Researcher: The target is an Hpt sensor signal transduction histidine kinase from Enterobacterales, possibly just one domain: MMSQACEKIGPGQLRVNFNISNAMQEAVLQLIEEQLAQEEIAESPLGGNENAELHASGYYSLFVDTVPDDVKRLYTESAANDFAALAQTAHRLKGVFAMLNLVPGKQLCETLEHLIREKDASGIEKYISDIDAYVKSLL

The starting design is a 68-residue minibinder: QSELREILKFLIEFLKENREAFQKFMKEERLDELIRAFEEALKNGSEREVLKGIGMALYLFDWFEENQ

Where do they meet?

Modeller: All the structures and outcomes here are computed predictions, not measurements. The binder has three helices. The third lies across a hydrophobic patch of target Leu62, Val96, Met99 and Leu100, reaching the polar Thr66, Arg73 and Arg92. The second covers target Tyr59, Ser61 and Asp65, and the first meets target Met2 and Leu14. Each candidate edits the best binder so far, called the parent.

Researcher: Do I7V, Y59F and D62N reduce affinity?

Modeller: No, predicted affinity seems steady, so the parent stays. Binder Val7 keeps target Met2 but loses Met24. Binder Phe59 retains its packing without the hydrogen bond to target Thr66, and Asn62 trades a salt bridge with target Arg92 for a hydrogen bond. Those lost interactions appear dispensable in this combination.

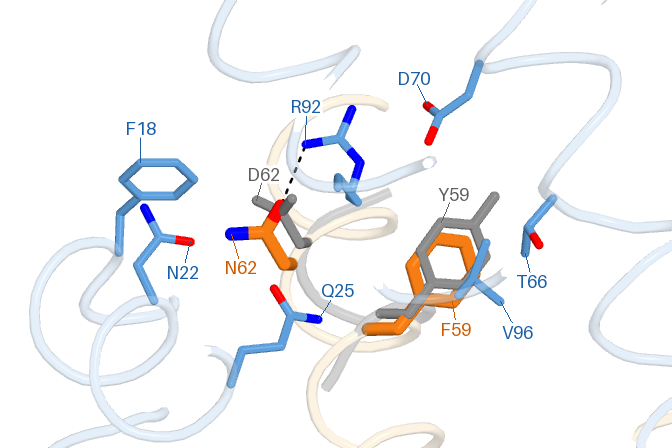
Y59F and D62N near target Thr66 and Arg92, with old side chains gray, new ones orange and target residues blue. Each close-up shows one of several predicted models, with close polar atoms joined by dashes; the text goes by what most predictions agree on, which may be fewer bonds.

Researcher: What happens to binding with E17R?

Modeller: It is predicted to stay put. Neither glutamate nor arginine at this first-helix position holds a lasting target contact, which may be why the charge reversal is tolerated.

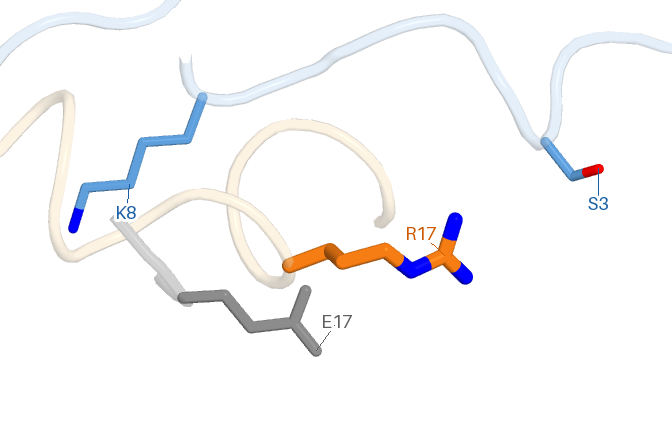
E17R with target Ser3 and Lys8.

Researcher: True or false: relative to the parent, L34M would favor binding.

Modeller: False; modelled binding is about the same. In the second helix, methionine keeps leucine's contact with target Leu62 and exchanges target Tyr59 for Asp65. Either hydrophobic side chain seems to serve.

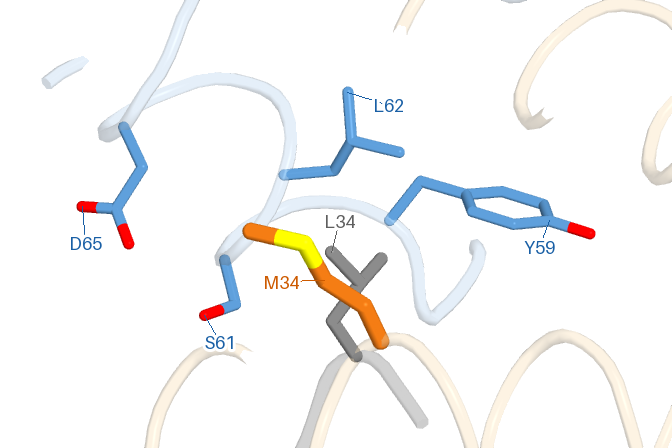
L34M with target Tyr59, Leu62 and Asp65.

Researcher: Do R30W, L58S and F61Y reduce affinity?

Modeller: Yes, predicted affinity falls sharply, and the binder cannot be placed reliably. In the parent, Arg30 forms a salt bridge with target Asp65, while Leu58 and Phe61 rest against target Gln25 and Phe18. Losing both charge pairing and hydrophobic surface could be responsible, but no edit is isolated.

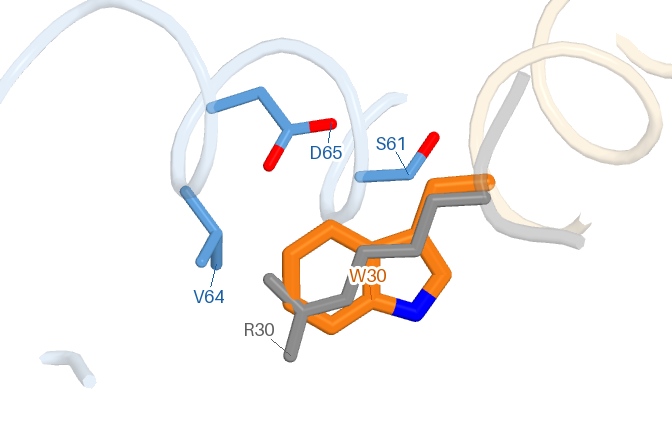
R30W with target Ser61 and Asp65.

Researcher: What happens with R30Y, K52E and L58I?

Modeller: Binding is expected to go down. Binder Tyr30 still touches target Ser61 but cannot form the salt bridge to Asp65. Binder Glu52 stays against target Tyr59, and position 58 moves from target Gln25 to Met24. The missing bridge is one plausible cause.

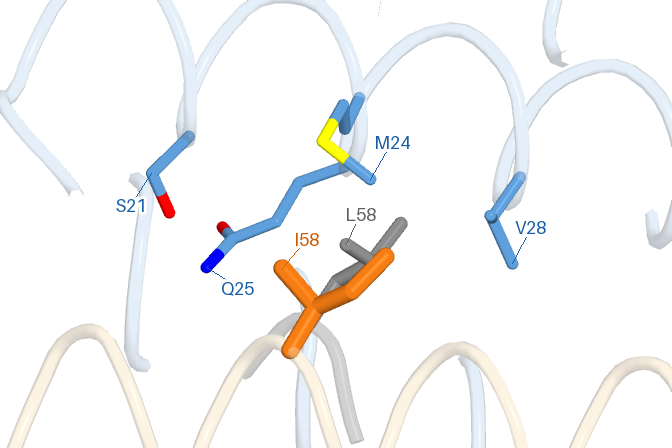
L58I with target Met24 and Gln25.

Researcher: True or false: M56F with F61I would favor binding.

Modeller: False; the pair is predicted to weaken it. Binder Phe56 meets the same hydrophobic patch as methionine, though a rigid ring may fit less comfortably than a flexible chain. Position 61, also in the third helix, switches from target Phe18 to Val16, and binder Lys52 loses target Tyr59.

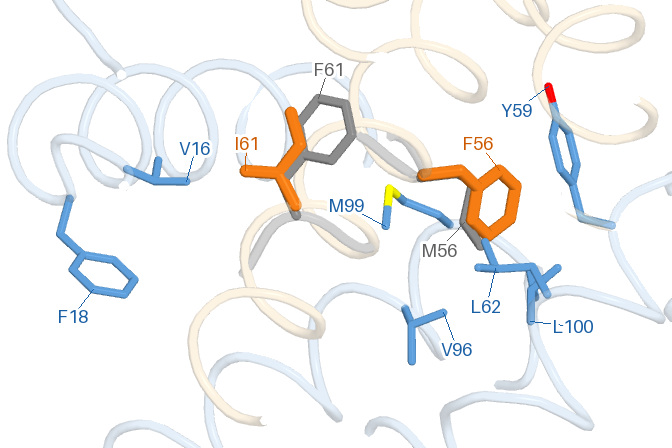
M56F and F61I with target Val16, Phe18, Tyr59 and Met99.

Researcher: Do F14A and F64M reduce affinity?

Modeller: No, computed affinity seems steady. Both binder phenylalanines lean on target Leu14; alanine loses that contact and methionine only grazes it. These two rings apparently contribute little, perhaps because binder Phe22 also covers that leucine.

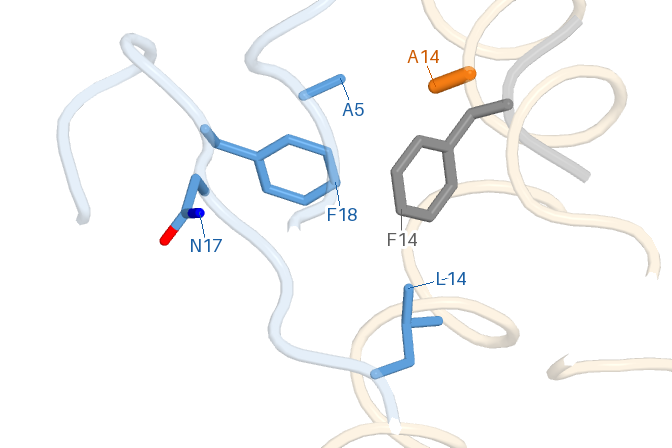
F14A with target Leu14 and Phe18.

Researcher: What happens in the Y59W, F61W candidate?

Modeller: Predicted binding goes down. Binder Trp59 adds contact with target Val67 but loses the hydrogen bond to Thr66, while Trp61 leaves target Phe18 for Cys6 and Val16. Nearby, binder Trp63 loses its hydrogen bond to the target Thr66 backbone, suggesting that the larger rings disturb their neighbors.

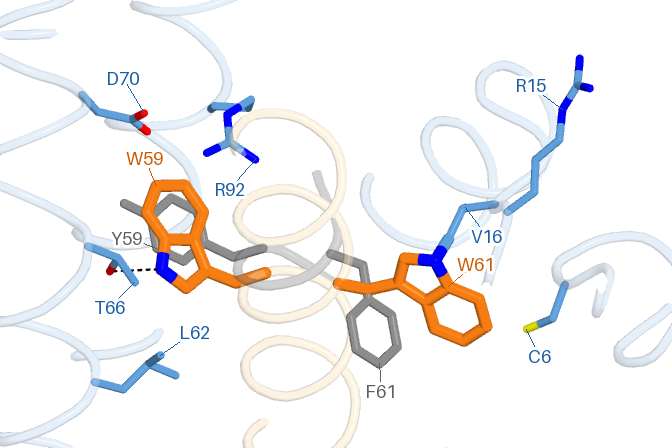
Y59W and F61W with target Cys6, Val16 and Thr66.

Researcher: True or false: R30Q, G55A and Y59F would favor binding.

Modeller: False; they disfavor it in the prediction. Binder Ala55 makes fuller contact with target Met99 than glycine does, but Gln30 gives up the salt bridge to target Asp65, and Phe59 the hydrogen bond to target Thr66. Since Y59F is tolerated in an earlier combination, suspicion leans toward the other two edits.

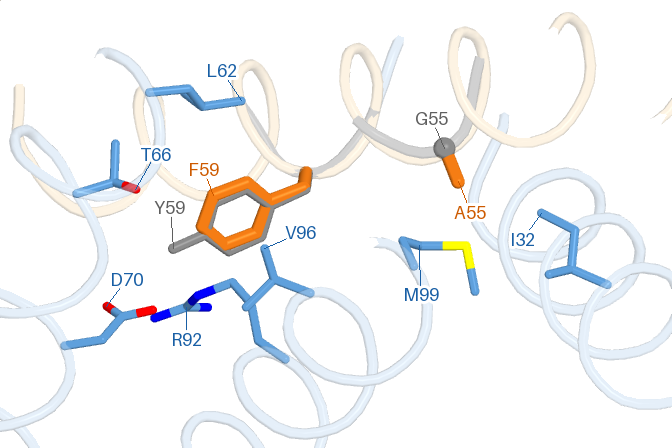
Y59F and G55A with target Thr66 and Met99.

Researcher: Do A21E and D62S reduce affinity?

Modeller: No, predicted affinity increases, and this candidate becomes the parent. Binder Glu21 reaches from the first helix to target Gly12, in a loop, whereas alanine has no stable contact. Binder Ser62 gives up the salt bridge and only brushes target Arg92, while Phe61 gains target Val16. The added contacts may outweigh the losses, but neither edit can take sole credit.

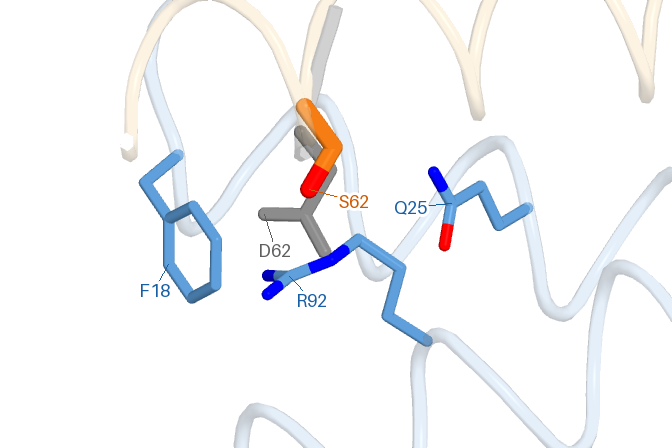
D62S with target Phe18, Gln25 and Arg92.

Researcher: What happens with E21A, Y59R and E66P?

Modeller: Modelled binding drops steeply. Binder Arg59 pairs with target Asp70, but loses Leu62 and brings positive charge close to target Arg92. Binder Pro66 forfeits salt bridges to target Arg73 and Arg92 and may distort the helix, while Ala21 scarcely reaches target Gly12. Any of these could contribute.

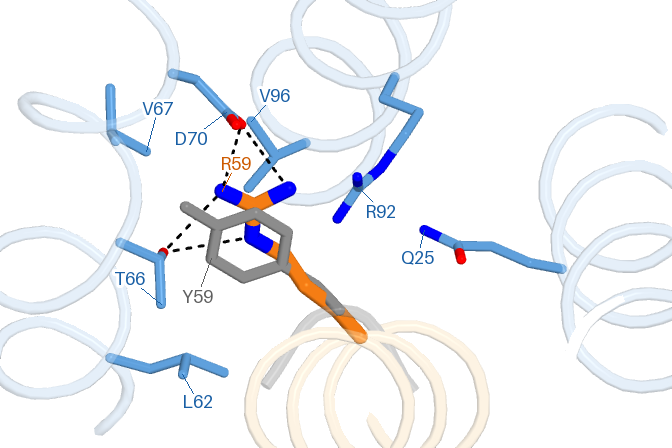
Y59R with target Leu62, Asp70 and Arg92.

Researcher: True or false: L60F would favor binding.

Modeller: True, as predicted, and the edit is carried forward. Both side chains sit against target Leu62, so the broader ring may simply cover it better. Elsewhere, binder Arg30 gains a hydrogen bond to target Ser61, and binder Tyr59 loses one to target Asp70.

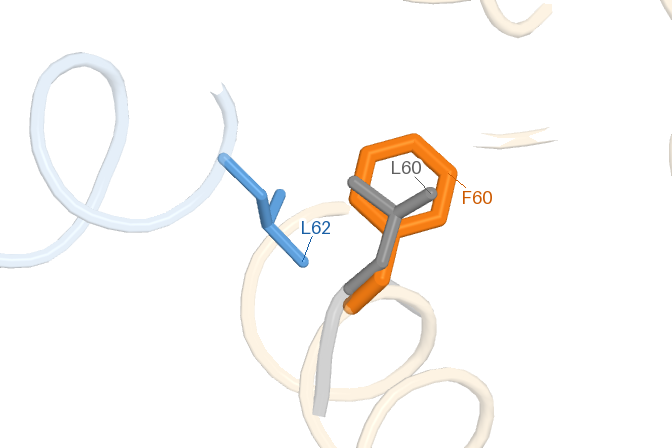
L60F with target Leu62.

Researcher: Do R48L, M56F and L58F reduce affinity?

Modeller: Yes, computed affinity decreases. Binder Leu48 exchanges a salt bridge with target Glu39 for contacts with Ile32 and Gln35. Binder Phe56 adds target Leu62, and Phe58 trades target Met24 for Met2 and Val28. However, binder Leu11 and Lys52 lose target Met2 and Tyr59, so the new bulk may displace existing packing.

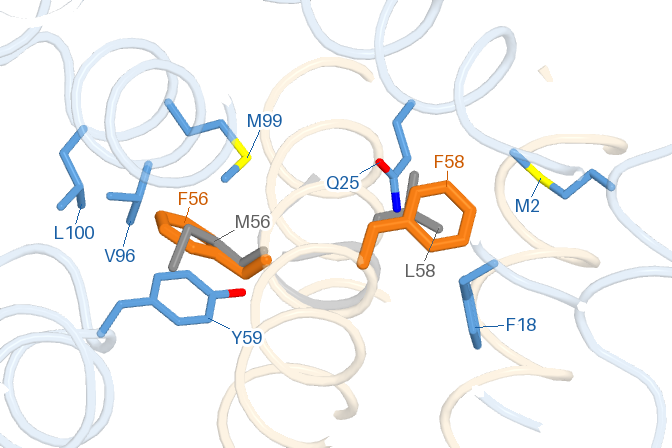
M56F and L58F with target Met2, Gln25, Tyr59 and Met99.

Researcher: What happens with M56F alone?

Modeller: Predicted binding goes down a long way. The ring keeps methionine's partners and adds target Leu62, but the binder shifts, and its Leu11 and Lys52 again lose their contacts. In this parent, the patch seems to accommodate a flexible side chain better.

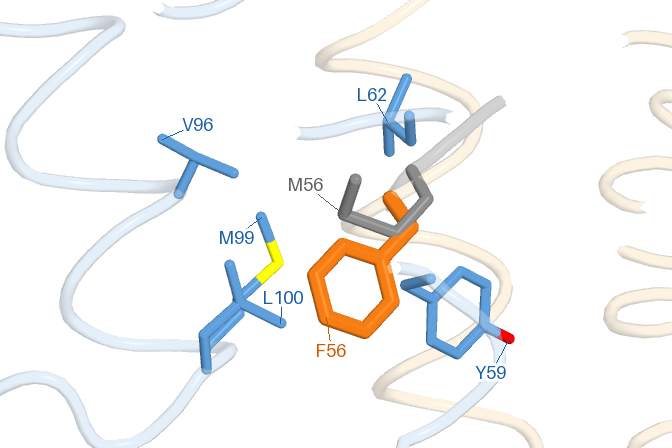
M56F with target Tyr59, Leu62, Val96, Met99 and Leu100.

Researcher: True or false: E21M, E47K and W63S would favor binding.

Modeller: False; they are expected to disfavor it strongly. Binder Met21 keeps target Gly12 and Leu14 and adds Gln13, while position 47 only skims target Gln35 either way. Binder Ser63 still touches target Thr66 but lacks tryptophan's hydrogen bond to Asp69. Losing that large ring is a plausible cause, though unproven.

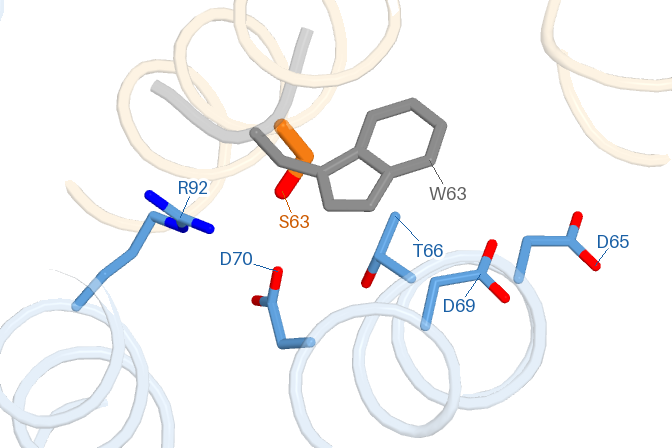
W63S with target Thr66 and Asp69.

Researcher: Do A37T, R48L and E66A reduce affinity?

Modeller: No, predicted affinity rises, and all three pass into the parent. Binder Thr37 keeps target Tyr59 but loses Gly58. Binder Leu48 drops the bridge to target Glu39 and lies along Ile32, Gln35 and Leu36, a largely hydrophobic surface that should suit it. Binder Ala66 loses a bridge to target Arg73 but removes a negative charge near target Glu77, and Asn67 gains a hydrogen bond to target Arg73. Better packing and less repulsion may both help.

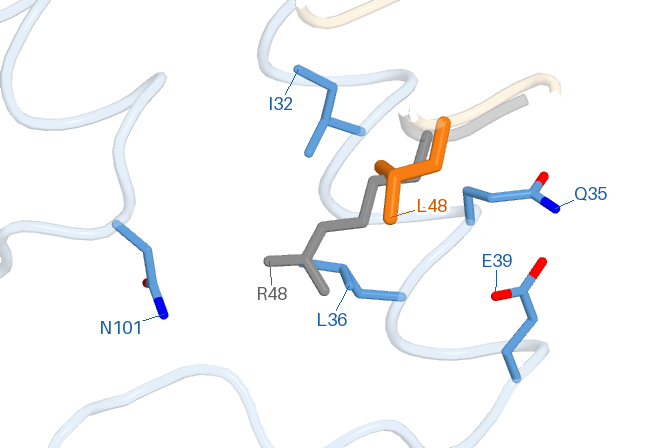
R48L with target Ile32, Gln35, Leu36 and Glu39.

Researcher: What happens with F22L, F60R and F61T?

Modeller: Computed binding falls heavily, with no dependable model of the complex. The parent's three rings meet target Leu14, Leu62 and Cys6, respectively. Removing them while putting a charge beside a hydrophobic patch probably undermines the interface.

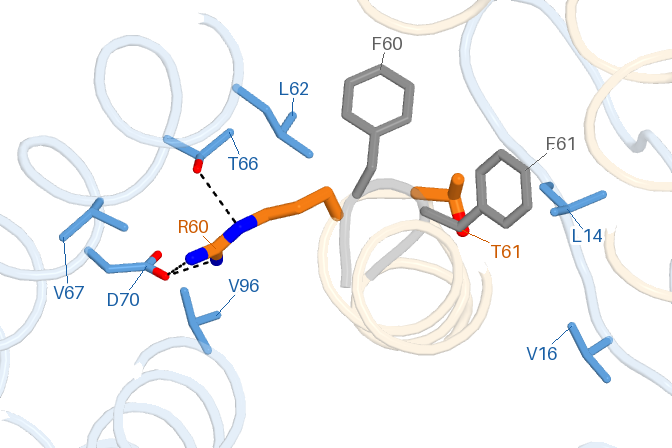
F60R and F61T with target Leu14, Val16 and Leu62.

Researcher: True or false: L11V with F22Q would favor binding.

Modeller: False; predicted binding is far weaker, and the binder's placement is uncertain. The parent's Leu11 touches target Met2, and its Phe22 touches target Leu14. Shortening one and making the other polar may loosen the first helix's hold or the binder's own fold.

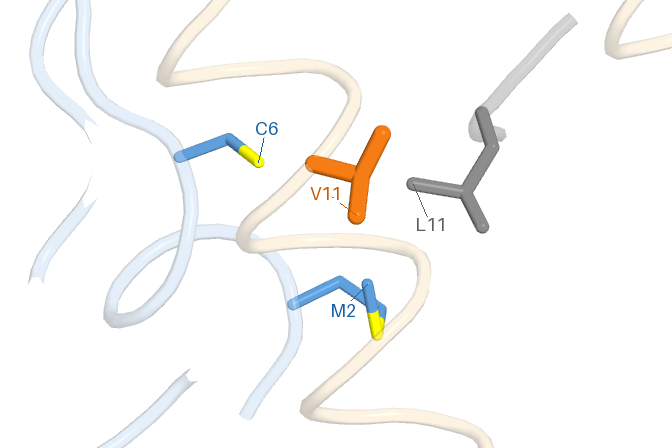
L11V, overlaid on the parent's pose, with target Met2 and Cys6.

Researcher: Do I7L, M56F and S62D reduce affinity?

Modeller: No, modelled affinity seems steady, and the parent stays. Binder Leu7 keeps target Met2, and Phe56 trades target Val96 for Leu62. Binder Asp62 replaces serine's hydrogen bond to target Arg92 with a salt bridge and adds a hydrogen bond to target Gln88. That might offset a cost from M56F, but the contacts do not settle it.

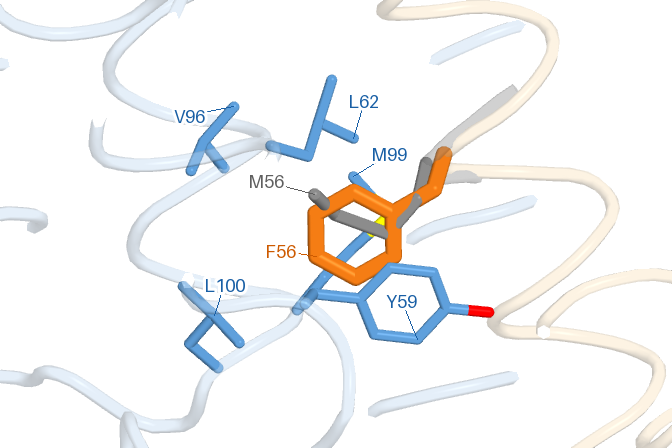
M56F with target Leu62, Val96 and Met99.

Researcher: Which design is best overall?

Modeller: The one carrying A21E, A37T, R48L, L60F, D62S and E66A. It has a confidently modelled interface and is predicted to bind far better than the start: QSELREILKFLIEFLKENREEFQKFMKEERLDELIRTFEEALKNGSELEVLKGIGMALYFFSWFEANQ

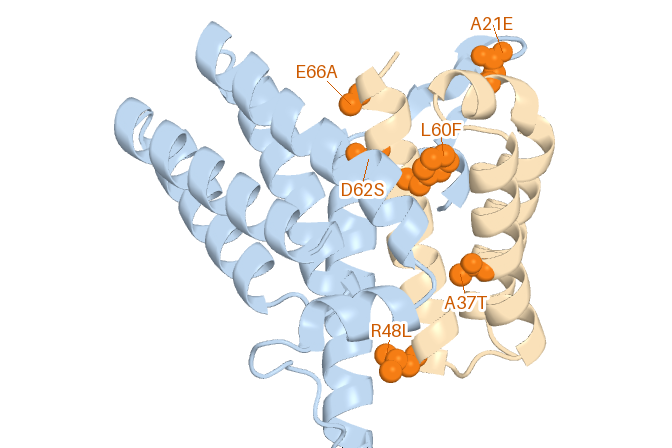
The final complex, with the target pale blue, the binder pale orange and side chains that differ from the start as orange spheres.

Researcher: What does this target want from a binder?

Modeller: The predictions favor a hydrophobic face on the binder's third helix. The clearest preferences, from single edits, are aromatic Phe60 against target Leu62 and flexible Met56 against target Tyr59, Val96, Met99 and Leu100.

Evidence for the rest comes from combined edits. It favors binder Leu48 along target Ile32 and Leu36, a tyrosine-sized ring at binder position 59, and Phe61 and Trp63 nearby, the latter bonding to target Asp69. Binder Leu11 and Phe22 supply hydrophobic cover for target Met2 and Leu14. Among polar contacts, the favored design pairs binder Arg30 with target Asp65 and sets Glu21 by target Gly12, while small side chains suffice at binder positions 62 and 66.

The predictions discourage charged or polar replacements for the interface rings, proline in the third helix, and extra bulk at binder positions 56, 59 and 61. They favor side chains that fit without displacing their neighbors, even at the price of a salt bridge.